Interviewer: The target is a cytosolic protein from Bacillota, possibly a single domain of it: MKSRTFETTNNYKLTIKNRKSAVIFEIEEEQANKHYQYWFAFTPDGFIDFIKYIEKIANESWVNLQPKEADSLGSDYYEYYDRELDNNGYLRIKNNGLLIERPSLESNRLYQFNKKKMESFIYDLRGK

The starting minibinder is: MSLEEEIQLFFSLFIERGALKALIEYLEDKNDPEYDEIAHELRQMARAVKKEMEEVLKRIKEKQ

Predicted complex (target, then binder):
Amino acid sequence: MKSRTFETTNNYKLTIKNRKSAVIFEIEEEQANKHYQYWFAFTPDGFIDFIKYIEKIANESWVNLQPKEADSLGSDYYEYYDRELDNNGYLRIKNNGLLIERPSLESNRLYQFNKKKMESFIYDLRGK
Amino acid sequence: MSLEEEIQLFFSLFIERGALKALIEYLEDKNDPEYDEIAHELRQMARAVKKEMEEVLKRIKEKQ
Repeated sequence: MKSRTFETTNNYKLTIKNRKSAVIFEIEEEQANKHYQYWFAFTPDGFIDFIKYIEKIANESWVNLQPKEADSLGSDYYEYYDRELDNNGYLRIKNNGLLIERPSLESNRLYQFNKKKMESFIYDLRGK
Repeated sequence: MSLEEEIQLFFSLFIERGALKALIEYLEDKNDPEYDEIAHELRQMARAVKKEMEEVLKRIKEKQ
């Protein structure tokens, strides 16, 4: 599993892991204390670098990845169900950053993408 | 329940979920950690509504 950690302007560490058919966001374990919500703020250049990295690893994790607009009233990547934690994680792009609510206070896992969620996420990142 | 009644229920659940999502985004835009617990509770409510919407949609498909 490949991994990269981004440090944000507000001193959070976002770790991005990828494997075949998955991209996973995690908070640095020491920062996964008592909060559900995390705001990851980037500089404009830092967010461009984040976007480039996301597109790179998404194409490693899935074949024929084709970014496209979400086909629901909300974004397809707005929420995911975590089977192990039995709750939803939530993701929203805001300014040059990400708002994430993790599924559980007992895990540093923030969010996990499948192919369709990644396609709509990249589509929206590109419109940033 | 009749097909019509199931559709009316789905519509009302759709409205409720939309209102919850709008309120959550309103609170997130405040950038105030004091609202984080409220936003979390609203998300739990929205998750429960979505589960009910999925069950209603399944019944609608079965009646067609």

Designer: The structures and binding effects discussed here are all computed predictions, not measurements.

Interviewer: What does H40F do, in the binder's second helix?

Designer: It is predicted to bind far worse than the starting design. His40 rests against the target's Tyr36 and hydrogen bonds to its Glu101, whereas the mutant has no reliable bound pose. Phenylalanine keeps a ring but cannot make that bond, which probably matters.

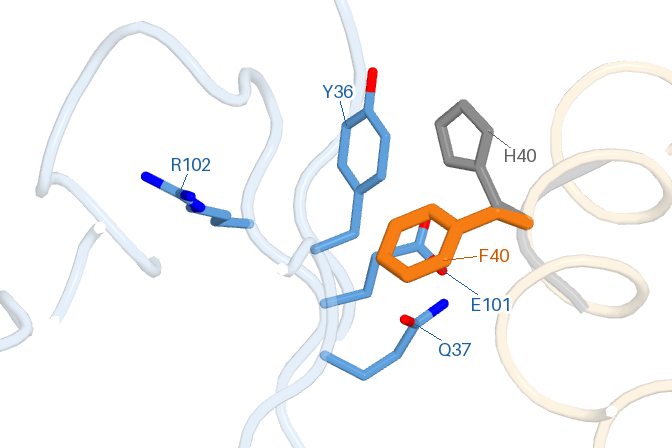
H40F is overlaid on the earlier design's pose, with the old side chain gray, the new one orange, and target Tyr36, Gln37, Glu101 and Arg102 blue. Throughout, dashed lines are the polar contacts of just the one model drawn; some don't hold up in repeat predictions, and the text doesn't count them.

Interviewer: And R43V, a turn along that helix?

Designer: It comes out far behind in the prediction. Arg43 lies against target Tyr90 and Glu101, forming a salt bridge with the latter. The mutant cannot be placed confidently, but short, neutral valine presumably lacks both the reach and the charge.

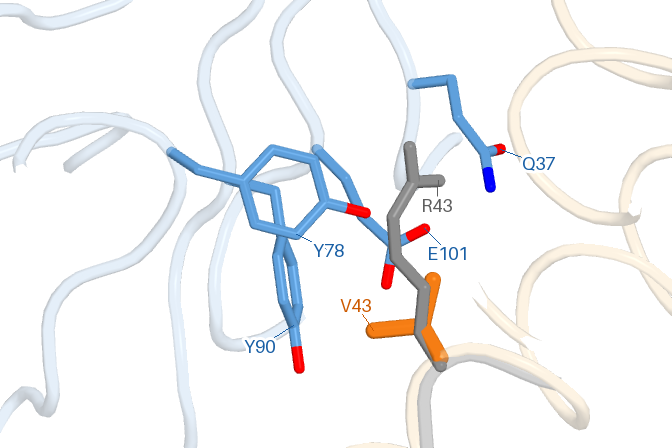
R43V is laid onto the earlier pose beside target Gln37, Tyr78, Tyr90 and Glu101.

Interviewer: How about R47H, further along?

Designer: Predicted binding is worse, so the starting design remains the incumbent. Arg47 forms a salt bridge with target Asp86, hydrogen bonds to its backbone and leans on neighboring Asn87. Histidine's contacts are uncertain; being shorter and mostly uncharged, it may be a poor partner for the aspartate.

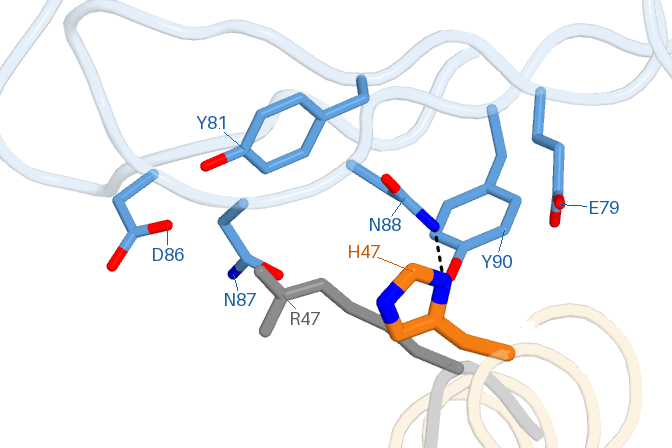
R47H is shown with target Glu79, Tyr81, Asp86, Asn87, Asn88 and Tyr90.

Interviewer: What happens with P33R, early in the second helix?

Designer: This mutant is predicted to bind better and becomes the incumbent. Pro33 has no lasting contact with the target, while arginine reaches the target's His35 and hydrogen bonds to the backbone of its Gln37. That gain apparently outweighs the loss of a backbone hydrogen bond from binder Glu28 to target Lys94.

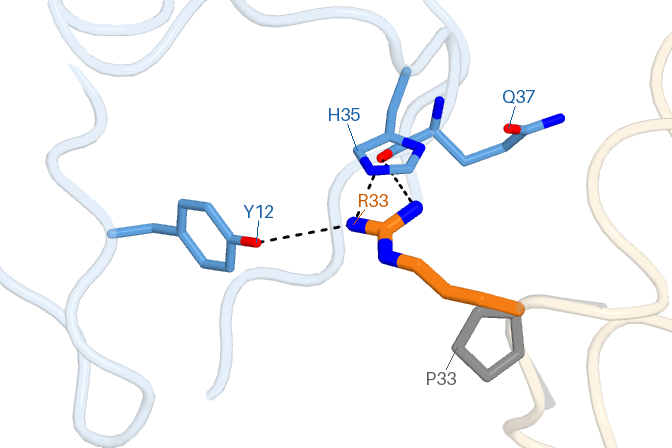
P33R appears with target Tyr12, His35 and Gln37.

Interviewer: And D29E, in the first helix?

Designer: It falls behind the incumbent in the prediction. Asp29 forms salt bridges with target Arg92 and Lys94, and the mutant has no dependable pose. Since glutamate keeps the charge, its extra length may put the carboxylate out of position.

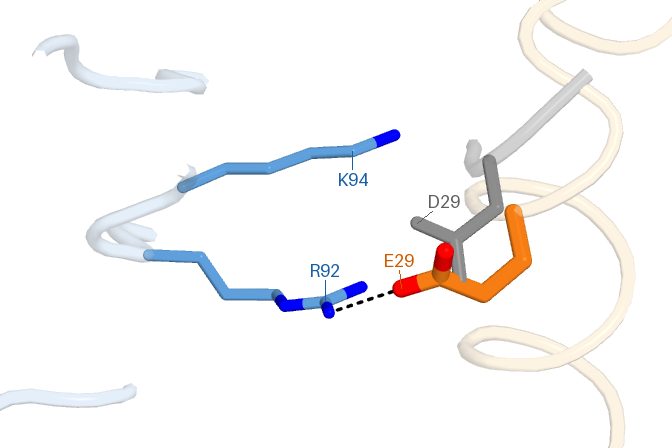
D29E is drawn beside target Arg92 and Lys94.

Interviewer: How does R43M fare?

Designer: It is predicted to bind far worse, with no trustworthy placement. Methionine is long and flexible enough that it might imitate arginine's packing against target Tyr90, but it cannot form the salt bridge to Glu101. Together with valine, it suggests that hydrophobic contact alone is insufficient here.

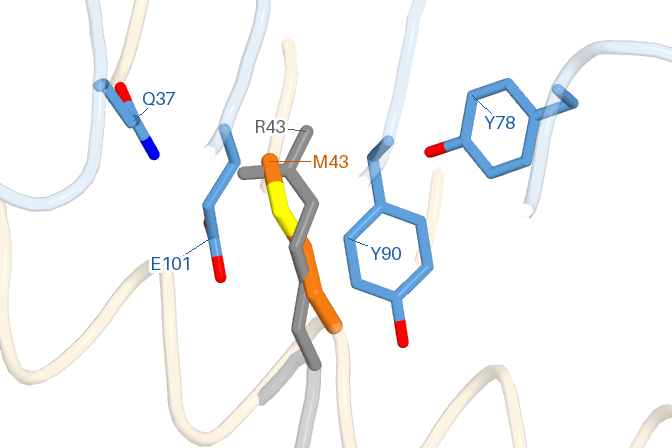
R43M is shown among target Gln37, Tyr78, Tyr90 and Glu101.

Interviewer: What about D36S, in the second helix?

Designer: The prediction puts it behind. Asp36 nestles against target Gln37 and makes a backbone hydrogen bond to it. Serine retains the backbone, so the loss may lie in side-chain packing or charge, though the mutant's pose is too uncertain to tell.

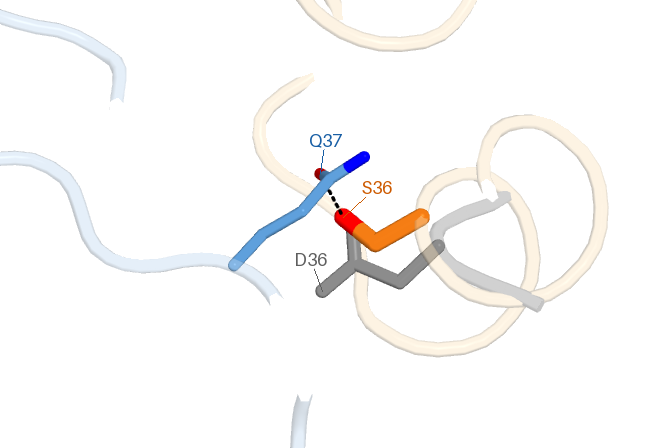
D36S appears next to target Gln37.

Interviewer: And Q44W, on the same helix?

Designer: That substitution is predicted to bind far worse. Gln44 hydrogen bonds to target Asn87, while no convincing complex emerges with tryptophan. A bulky, rigid ring probably fits poorly where a flexible amide meets another amide.

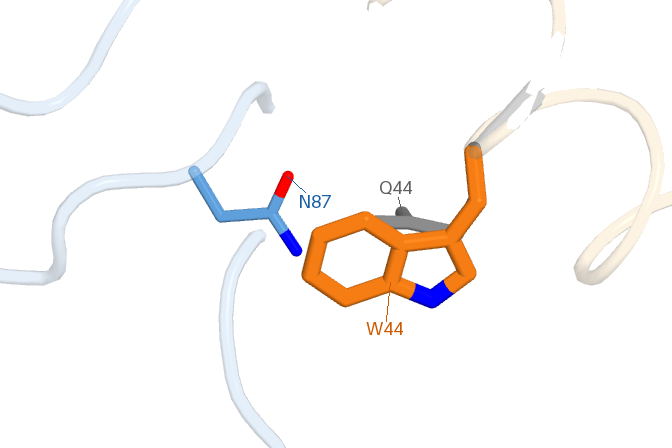
Q44W is superimposed on the earlier pose near target Asn87.

Interviewer: What does R33T do?

Designer: It comes out behind in the prediction, so Arg33 stays. Threonine makes no persistent target contact, giving up the packing against His35 and the bond to the Gln37 backbone. Binder Glu28 regains its backbone hydrogen bond to target Lys94, but that seems too little to make up for arginine's reach.

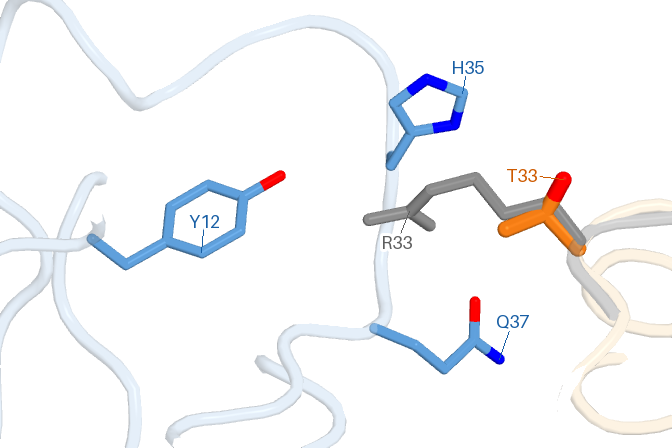
R33T is drawn with target Tyr12, His35 and Gln37.

Interviewer: And R33H, at the same position?

Designer: Histidine is also predicted to bind worse than arginine, and its contacts are unresolved. It can donate a hydrogen bond, but like proline and threonine it may be too short to reach the backbone of target Gln37.

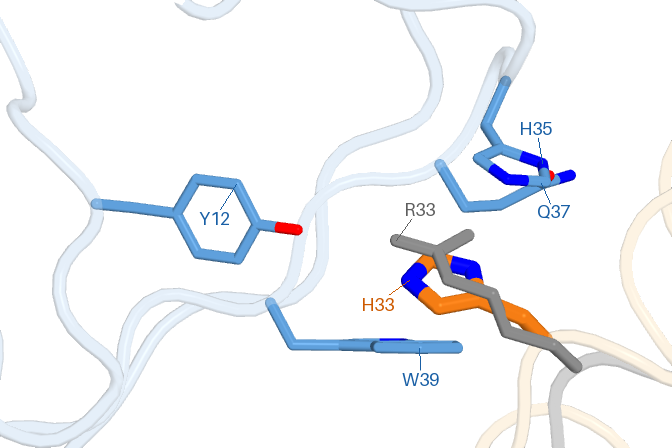
R33H is shown with target Tyr12, His35, Gln37 and Trp39.

Interviewer: How does A39D, in the second helix, compare?

Designer: It lands far behind in the prediction, without a reliable pose. Ala39 only grazes target Gln37 and Glu101. Aspartate would bring a negative charge near that glutamate, so repulsion is a plausible cause, along with the cost of shedding water from a carboxylate.

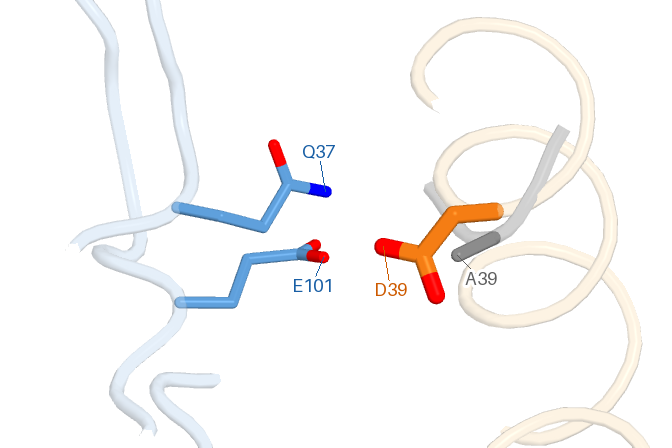
A39D is overlaid on the earlier pose with target Gln37 and Glu101.

Interviewer: What about D29Q?

Designer: Predicted binding is far worse, and the mutant's placement is uncertain. Neutral glutamine cannot replace aspartate's salt bridges to target Arg92 and Lys94. Similarly sized glutamate costs less, which suggests that both charge and length matter.

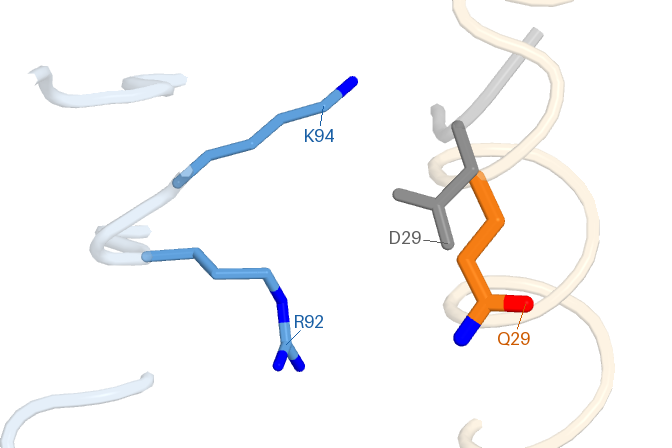
D29Q appears beside target Arg92 and Lys94.

Interviewer: And D36N?

Designer: It comes out far behind in the prediction, again with no dependable pose. Asparagine nearly matches aspartate's shape but, like serine, is neutral, so charge may be important. Asp36's contacts with target Gln37 do not explain why asparagine fares worse than serine.

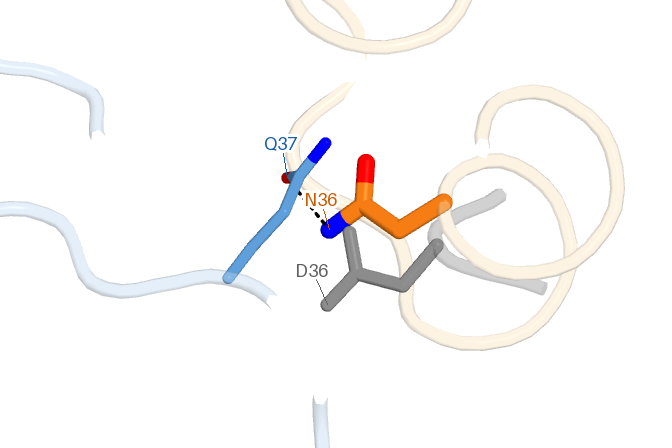
D36N is drawn with target Gln37.

Interviewer: What happens with K21E, in the first helix?

Designer: The mutant is predicted to bind far worse. Lys21 lies against target Tyr78, and glutamate cannot be positioned with confidence. Reversing the charge may bring repulsion from the target's nearby Asp76, though the packing contact alone does not establish that.

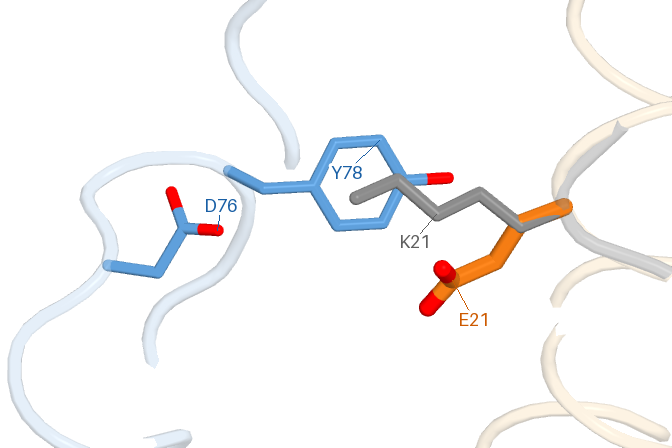
K21E is laid onto the earlier pose near target Asp76 and Tyr78.

Interviewer: How about N31Q, in the loop between the helices?

Designer: It is predicted to bind far better, and joins Arg33 in the new incumbent. Asn31 hydrogen bonds to target Lys94, whereas glutamine settles against the target's Trp39 and Leu99. Its extra methylene probably brings that hydrophobic patch within reach. Nearby, binder Glu25 gains a salt bridge to target Arg92, and binder Asp29 and Arg33 gain packing against target Lys94 and Trp39, respectively. The benefit may therefore come from a closer fit across this whole region.

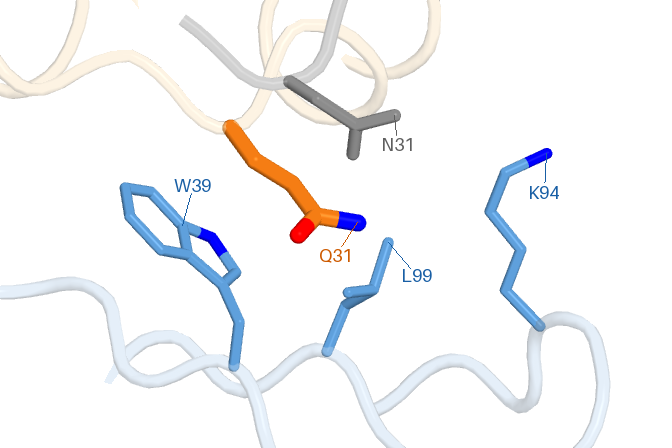
N31Q is shown with target Trp39, Lys94 and Leu99.

Interviewer: And A39I?

Designer: It comes out ahead of the incumbent in the prediction and is kept. Where alanine merely brushes target Gln37 and Glu101, isoleucine packs against Gln37. There appears to be room for a larger nonpolar group, which suggests that aspartate's problem is charge rather than size.

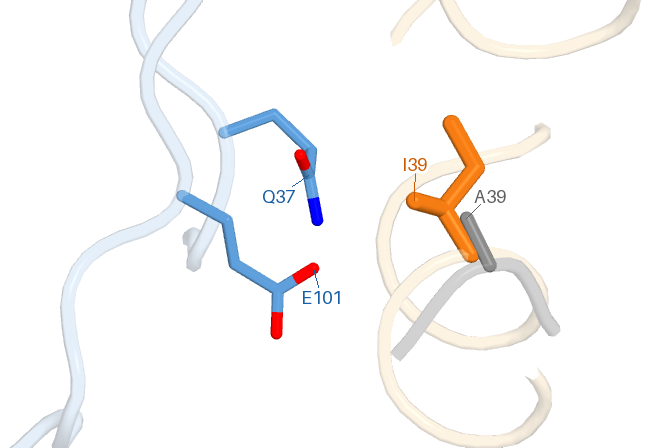
A39I appears with target Gln37 and Glu101.

Interviewer: Which design is best overall?

Designer: P33R+N31Q+A39I, which has a confidently modelled interface and is predicted to bind far better than the start. Its sequence is: MSLEEEIQLFFSLFIERGALKALIEYLEDKQDREYDEIIHELRQMARAVKKEMEEVLKRIKEKQ

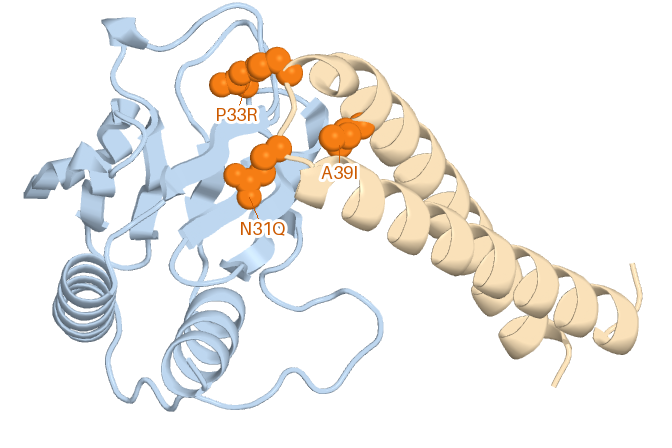
The whole final complex shows the target in pale blue and the binder in pale orange, with the side chains of P33R+N31Q+A39I as orange spheres.

Interviewer: What does this target want from a binder?

Designer: The predictions favor well-matched charges and hydrogen bonds. On the binder's first helix, that means a short acid at 29 for target Arg92 and Lys94, and lysine over glutamate at 21, although Lys21 has no steady contact in the final model. Binder Glu25 and Glu28 also pair with target Arg92, and binder Arg17 and Lys50 with target Glu79, but no mutant tests them.

On the second helix, they favor Asp36 against the target's stretch from His35 to Gln37, His40 bonding to target Tyr36 and Glu101, and Arg43 spanning target Tyr90 and Glu101. Gln44 suits target Asn87. Arginine is preferred to histidine at 47, where it finally meets target Tyr81 and Asn87 rather than Asp86.

The predicted gains come from longer reach and added packing: Gln31 against target Trp39 and Leu99, Arg33 extending to target Tyr12, His35, Gln37 and Trp39, and nonpolar Ile39 against target Gln37. The changes to avoid, by these predictions, are neutralizing binder Asp29 or Asp36, lengthening Asp29, shortening Arg33 or Arg47, placing an acid at 21 or 39, and trading the polar groups at 40, 43 or 44 for hydrophobic ones.